The binder covers a surface of a putative methyltransferase from Histoplasma that comprises an exposed edge of a β-sheet and the helices on either side. A binder strand pairs with that edge, while a binder helix lies across the neighbouring sheet and helical surface.

Target: MYAAIRDWPKLVERCFNHLTPGCWAEFQDFDVPWYSDDGTYDAESSLGRWYKLFYKATRQHGRELSPGPKLEGWVRGAGFTDVVVKKMRVPVGRWPKDPKLKTVGTWNLLQVIEGMEGFSMALFSRVLGWSPDAIQAFVSEVVKDLRNPKMHAQFDLYIVYGRKPETSK

Starting design, a 67-residue minibinder: MELDFSGPYVVVSAFFGVPTSFALPSPDDPLERFLLFLRLSVAVRTGSRAVDREFRRLLRRYRRRHR

Structure prediction before any mutation:
Amino acid sequence: MYAAIRDWPKLVERCFNHLTPGCWAEFQDFDVPWYSDDGTYDAESSLGRWYKLFYKATRQHGRELSPGPKLEGWVRGAGFTDVVVKKMRVPVGRWPKDPKLKTVGTWNLLQVIEGMEGFSMALFSRVLGWSPDAIQAFVSEVVKDLRNPKMHAQFDLYIVYGRKPETSK
Amino acid sequence: MELDFSGPYVVVSAFFGVPTSFALPSPDDPLERFLLFLRLSVAVRTGSRAVDREFRRLLRRYRRRHR
Repeated sequence: MYAAIRDWPKLVERCFNHLTPGCWAEFQDFDVPWYSDDGTYDAESSLGRWYKLFYKATRQHGRELSPGPKLEGWVRGAGFTDVVVKKMRVPVGRWPKDPKLKTVGTWNLLQVIEGMEGFSMALFSRVLGWSPDAIQAFVSEVVKDLRNPKMHAQFDLYIVYGRKPETSK
Repeated sequence: MELDFSGPYVVVSAFFGVPTSFALPSPDDPLERFLLFLRLSVAVRTGSRAVDREFRRLLRRYRRRHR
């Protein structure tokens, strides 16, 4: 999620090369901007500040900032056909009333917290020069925002799938 | 960690920088596929045996429904 993979095009190519002709591969990743539909996401919150630092550090480090929107190009470029792109808004946190979306938001929160902690320890020390204690204190404040049920946070999930052709016979 | 390409539909992601995959007989509800992948990703990141067992149970159930 948080610029964790360095070479998405190479991963997609590897999958194409190993996939049985006629079979399908699906790739999932996110677009990174956070938002809410009702103004409850605050770009000046600890989460909003975290995103600005993430954006700056990721661009400076040359990692893929938003792999989701680029998946289609990589999938088509690797040779997949019959390509389908689905863009879905996915909640972060337990705030949805719908039971299925609440489950999605609960699990998405867990993966976000785990990814955020790892990314912050790995990159904010290099880019910002922060001590481990300062990083941990900042991440702790961001997690409090993420656990706030009044903040209806979400971002976009891209699901892209395509078929390997049966070209040789 | 070797990716699994055994099946007609393979789901791939690289959450936490570790490529992972699982195979399905056919696609269905995209939210269900996302939920499966979220559980796998959490299990891989945390090493949780309980989450891994739940992922495997849900994956087997999904495969039975969509054979």

All structures and effects on binding here are computed, not measured. Every edit is made in the binder and compared with the incumbent, the best design so far.

## Round 1: positions 9 and 32

The edits are Y to R at position 9 and E to G at position 32. Strand residue Y9 touches target W24 and Y161 and hydrogen-bonds to E26; helical E32 forms a salt bridge with target K100. Would adopting this variant improve predicted binding?

Result: No, a setback. Arginine pairs with target E26, but glycine gives up the K100 bridge and may destabilize the helix. Either edit could be responsible.

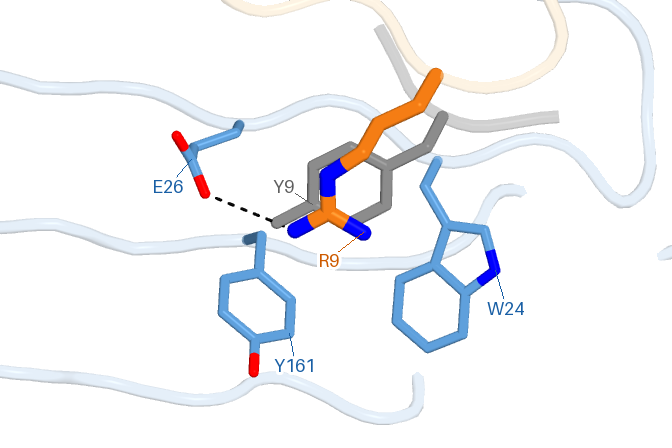
Y to R at position 9 near target W24, E26 and Y161, with the old side chain gray, the new one orange and target residues blue. The close-ups each come from a single predicted structure, whose polar contacts are dashed; some don't hold up in repeat predictions, and the text doesn't count them.

## Round 2: position 45

The edit is R to K at position 45, where the first helix meets target E114. Is the variant predicted to bind more tightly?

Result: No, about as tightly. Lysine hydrogen-bonds to target Q111 and touches E114 and G115, without evident benefit.

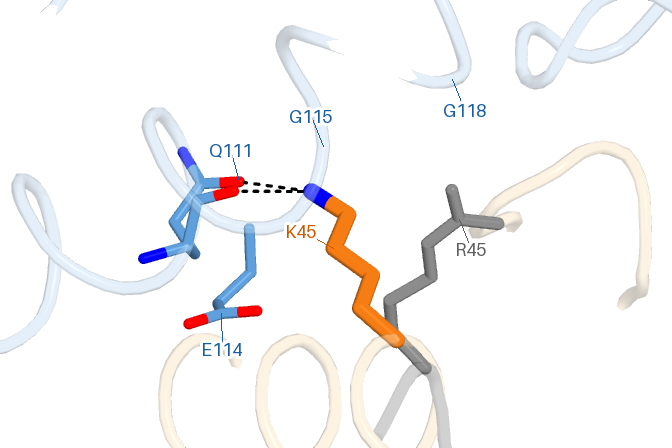
R to K at position 45 near target Q111, E114 and G115.

## Round 3: position 35

The edit is L to E at position 35, a first-helix site resting against target T103, V104 and W107. Would it strengthen the modelled grip?

Result: Yes, it strengthens it, and this variant becomes the incumbent. Glutamate only grazes target T103 and V104, while binder L31 gains contact with target L101 and V104. Removing leucine may let the helix settle differently.

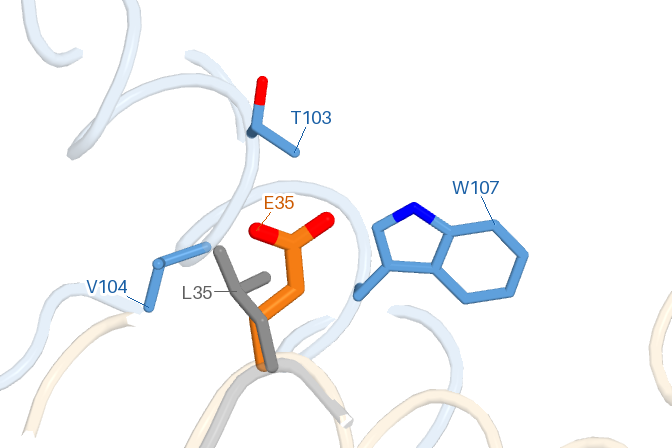
L to E at position 35 near target T103, V104 and W107.

## Round 4: positions 3 and 15

The edits are L to A at position 3 and F to Y at position 15, both in loops. L3 touches target R14, and F15 touches target F30 and Q111. In which direction do they push predicted binding?

Result: Downward. Alanine loses its contact, while tyrosine adds target F155 and a hydrogen bond to N108. Lost packing or the cost of burying a hydroxyl could explain the drop.

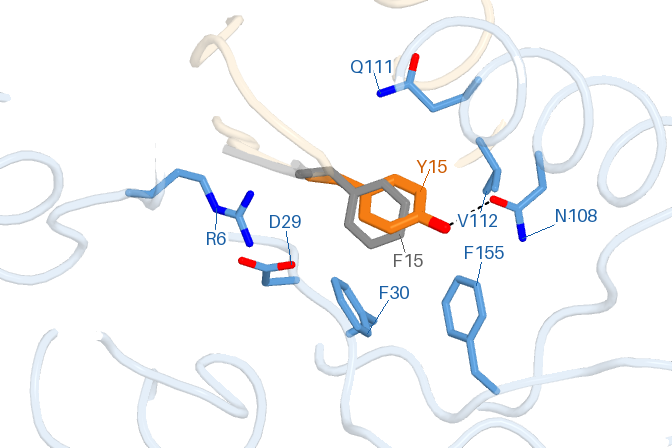
F to Y at position 15 near target F30, N108, Q111 and F155.

## Round 5: positions 10 and 51

The edits are V to P at position 10 and V to I at position 51. V10 touches target L19 and makes backbone hydrogen bonds with W24 and E26; second-helix V51 touches target W107. Do the predictions argue against this pair?

Result: Yes, computed binding drops. Isoleucine keeps its contact, but proline has no backbone NH and loses the bond to target W24. Weakened strand pairing is the likely cause.

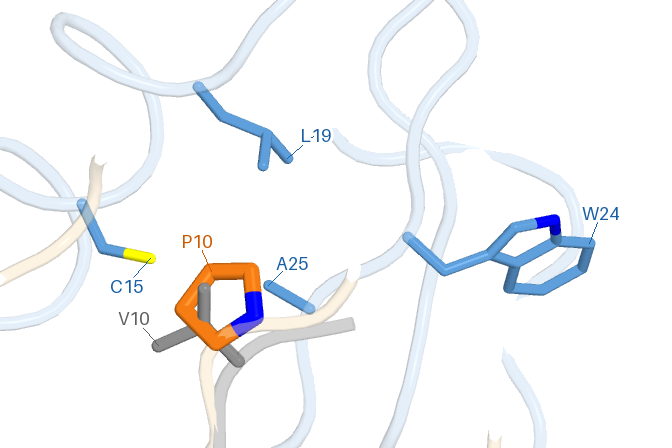
V to P at position 10 near target C15, L19, W24 and A25.

## Round 6: position 51

The edit is V to L at position 51, beside target W107. Would switching to this variant improve predicted binding?

Result: No, it is a lateral change. Leucine meets the same tryptophan, and its extra carbon apparently adds little.

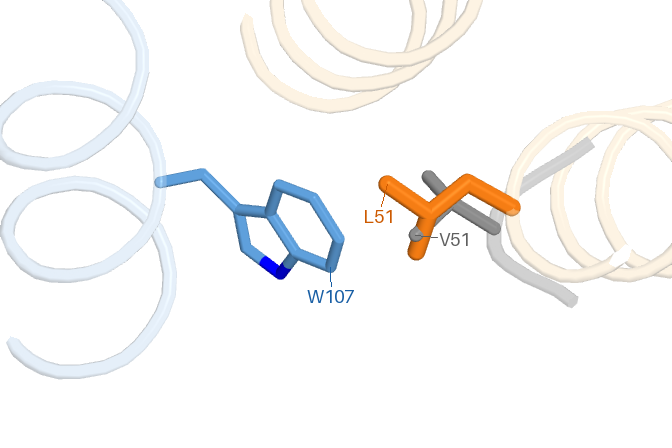
V to L at position 51 near target W107.

## Round 7: positions 14 and 41

The edits are A to E at position 14 and S to A at position 41. Loop residue A14 touches target W8, and helical S41 brushes target Q111. Is the variant expected to bind more tightly?

Result: Yes, more tightly, and both edits join the incumbent. Glutamate touches target I5, while alanine has no lasting target contact. Alanine may stabilize the helix, but the contacts do not explain the gain, and neither edit can be credited alone.

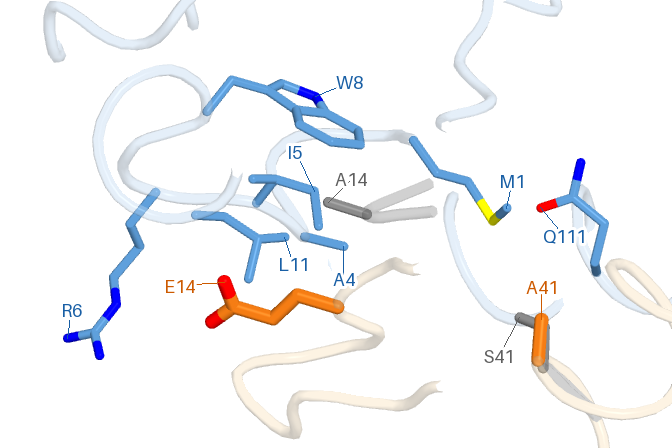
A to E at position 14 and S to A at position 41 near target I5, W8 and Q111.

## Round 8: positions 5 and 33

The edits are F to I at position 5 and R to S at position 33. Loop residue F5 lies against target C15, H18 and L19; helical R33 forms a salt bridge with target E26. Would they strengthen the modelled grip?

Result: No, they weaken it. Isoleucine loses target C15, and serine replaces the bridge with a hydrogen bond. Either loss might matter.

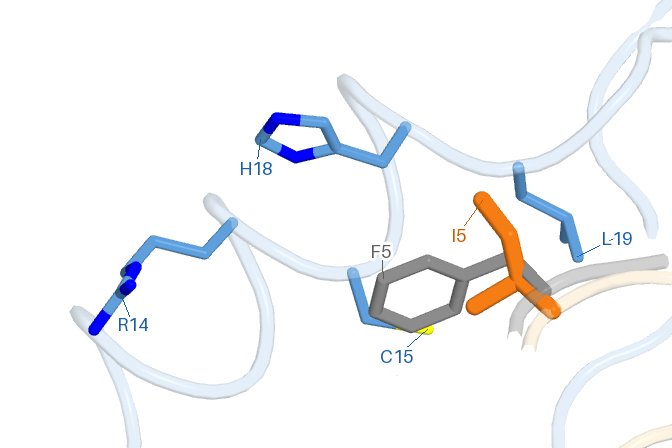
F to I at position 5 near target C15, H18 and L19.

## Round 9: position 37

The edit is F to A at position 37, where the first helix contacts target Q28. Which way does predicted binding move?

Result: Upward, so the incumbent takes this edit. Alanine hardly reaches target Q28, but binder V11 now touches it, and binder V12 gains target W8. The bulky ring may have kept the strand from seating closely.

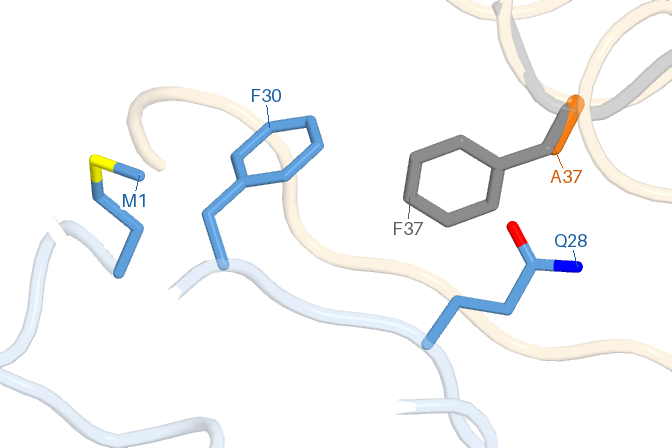
F to A at position 37 near target Q28 and F30.

## Round 10: position 30

The edit is P to I at position 30, at the start of the first helix, against target K86 and M88. Should it be avoided?

Result: Not necessarily; it is predicted to be neutral. Isoleucine adds target I159, but binder V11 loses contacts, perhaps offsetting that gain.

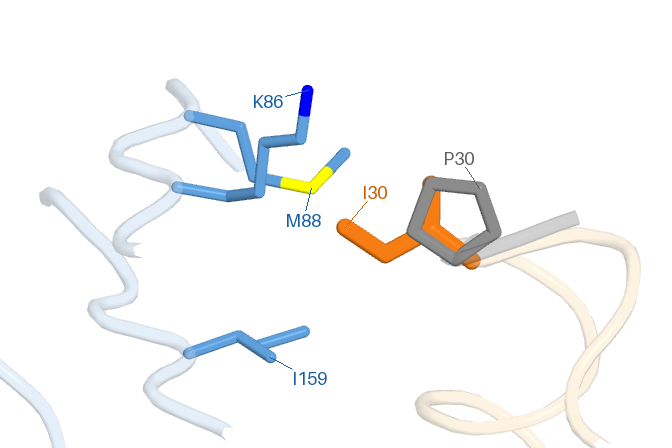
P to I at position 30 near target K86, M88 and I159.

## Round 11: positions 18 and 34

The edits are V to H at position 18 and F to L at position 34. Loop residue V18 has no stable target contact; helical F34 nestles among target F30, V90, V104 and L157. Would this variant improve on the incumbent's predicted binding?

Result: No, it is a sideways step. Histidine makes no steady contact either, and leucine keeps all but target F30. A smaller hydrophobic residue seems adequate here.

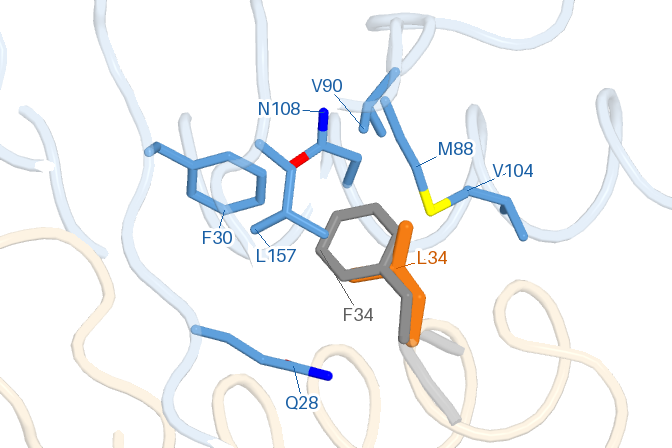
F to L at position 34 near target F30, V90, V104 and L157.

## Round 12: positions 11 and 12

The edits are V to R at position 11 and V to R at position 12. V11 touches target E26 and Q28; V12 touches target W8, L11 and F27 and pairs its backbone with E26 and Q28. Is the variant predicted to bind more tightly?

Result: No, far less tightly. The binder adopts a different pose, and neither arginine holds a target contact. Long, charged side chains probably cannot fit this close-packed strand, especially at the hydrophobic site around position 12.

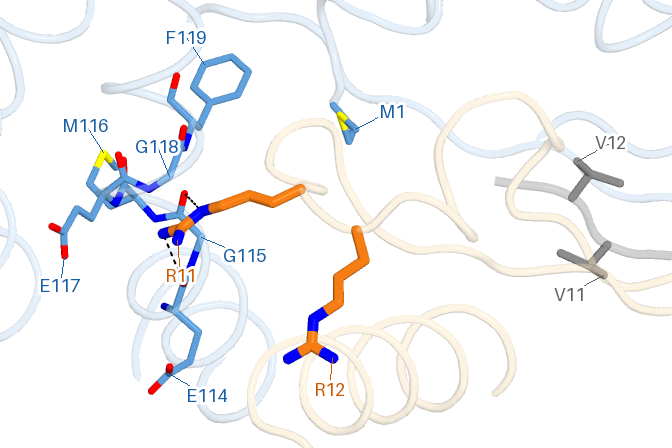
V to R at positions 11 and 12, with the old binder laid onto the new pose, near target E114, G115 and F119.

## Round 13: position 45

The edit is R to Y at position 45, where arginine now touches target E114 and G115. Would it strengthen the modelled grip?

Result: No, predicted binding stays roughly where it is. Tyrosine keeps both contacts and adds target Q111, suggesting that positive charge is dispensable here.

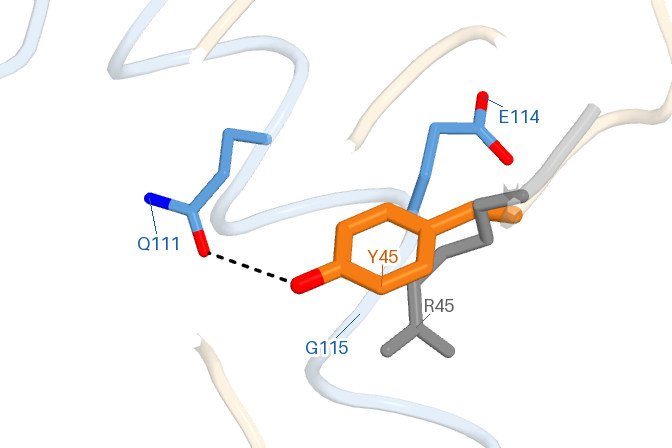
R to Y at position 45 near target Q111, E114 and G115.

## Round 14: position 15

The edit is F to V at position 15, whose ring touches target Q28, F30 and Q111. Where does it push predicted binding?

Result: Nowhere; it stays about level. Valine retains only target Q111, so the ring's other contacts appear to contribute little.

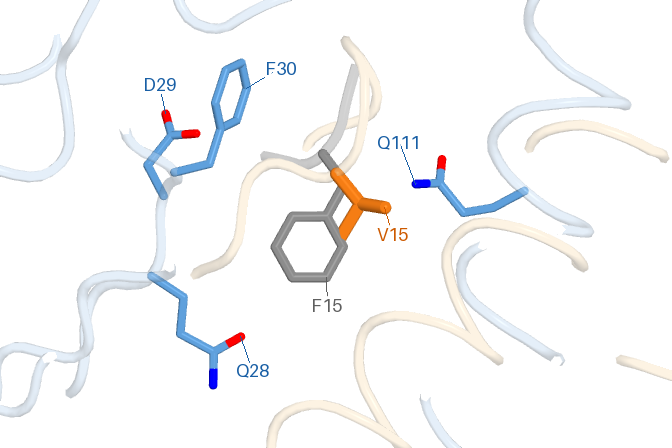
F to V at position 15 near target Q28, F30 and Q111.

## Round 15: position 45

The edit is R to V at position 45, next to target E114 and G115. Should it be avoided?

Result: Not necessarily; the computed effect is neutral. Valine touches only target E114. With lysine and tyrosine also tolerated, this site seems undemanding.

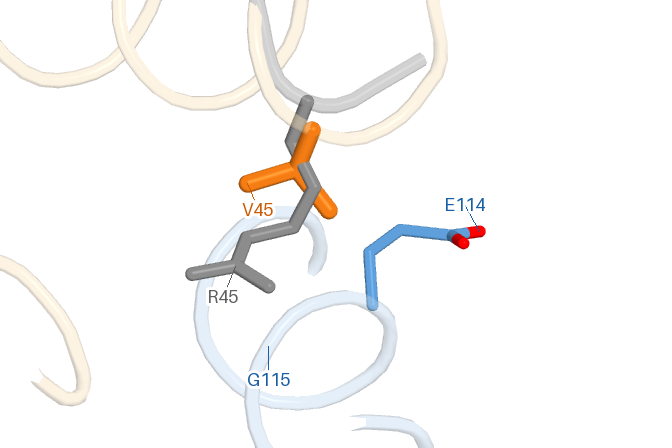
R to V at position 45 near target E114 and G115.

## Round 16: positions 33 and 51

The edits are R to E at position 33 and V to I at position 51. R33 forms its salt bridge with target E26, and V51 touches target W107. Would replacing the incumbent improve predicted binding?

Result: No, it is a lateral change. Isoleucine keeps its contact, while glutamate puts a like charge near target E26. The bridge thus appears dispensable, casting suspicion on position 5 in round 8.

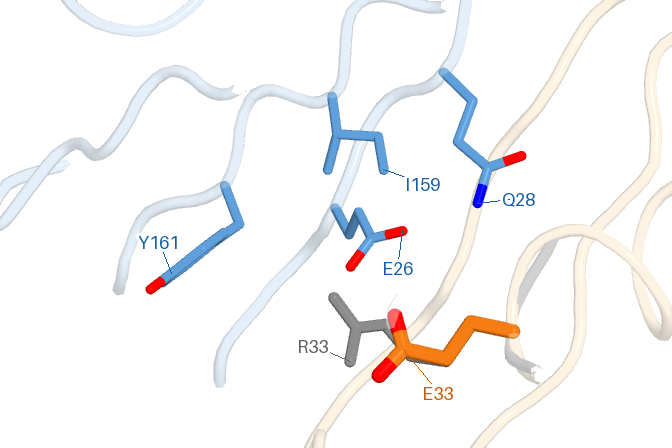
R to E at position 33 near target E26, Q28 and Y161.

## Round 17: position 9

The edit is Y to N at position 9, where tyrosine touches target W24 and Y161 and hydrogen-bonds to E26. Is the variant expected to bind more tightly?

Result: No, much less tightly. Asparagine only hydrogen-bonds to the backbone of target W24, and binder P8 loses its own bond there. The ring probably anchors this end of the strand, which also fits round 1.

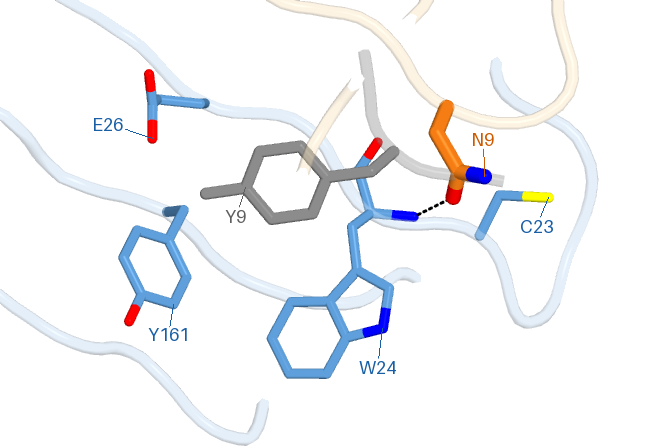
Y to N at position 9 near target W24, E26 and Y161.

## Round 18: positions 5 and 33

The edits are F to T at position 5 and R to H at position 33. F5 now rests against target R14, C15 and H18, and R33 pairs with target E26. Would they strengthen the modelled grip?

Result: No, they weaken it greatly. Histidine hydrogen-bonds to target E26, but threonine merely skims target H18. Since position 33 tolerates charge reversal in round 16, losing F5 is the likelier cause, though that edit is never tested alone.

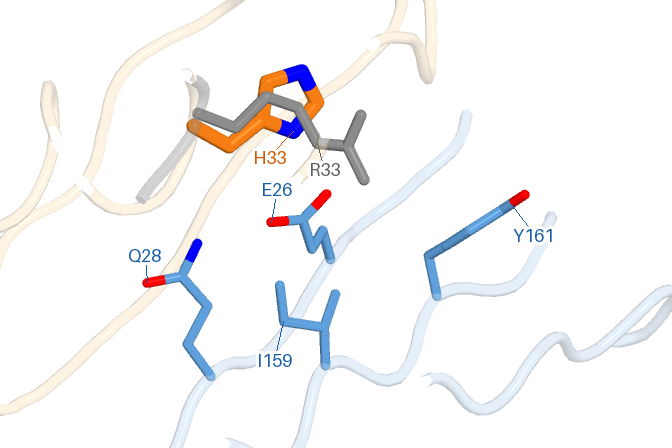
R to H at position 33 near target E26, Q28 and Y161.

## What this target wants

The best design comes from round 9 and is predicted to bind far better than the start, with a confidently modelled interface. It carries A to E at position 14, L to E at position 35, F to A at position 37 and S to A at position 41.

Final design: MELDFSGPYVVVSEFFGVPTSFALPSPDDPLERFELALRLAVAVRTGSRAVDREFRRLLRRYRRRHR

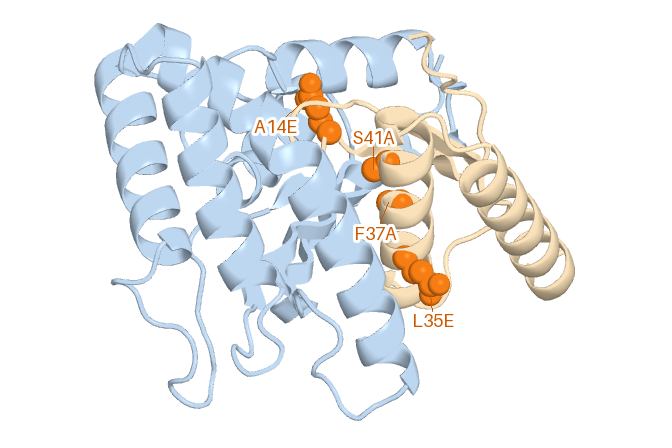
The whole final complex, with the target pale blue, the binder pale orange and the side chains that differ from the start as orange spheres.

The predictions favor a binder strand paired with target W24, E26 and Q28, with tyrosine at position 9, a free backbone NH at 10 and compact hydrophobic residues at 11 and 12. They also appear to favor phenylalanine at position 5, against target R14, C15 and H18.

Along the modelled helix, binder L31 and a hydrophobic residue at 34 cover the patch around target V104, while binder L38 and V42, both untested, meet target W107. Glutamate is favored over leucine at binder position 35, and alanine over phenylalanine at 37, so more contact is not always better. Positions 15, 30, 33, 45 and 51 each tolerate some substitution without predicted gain. Above all, the predictions favor protecting the strand: avoid proline at 10, paired arginines at 11 and 12, and small polar replacements for the rings at 9 and, probably, 5.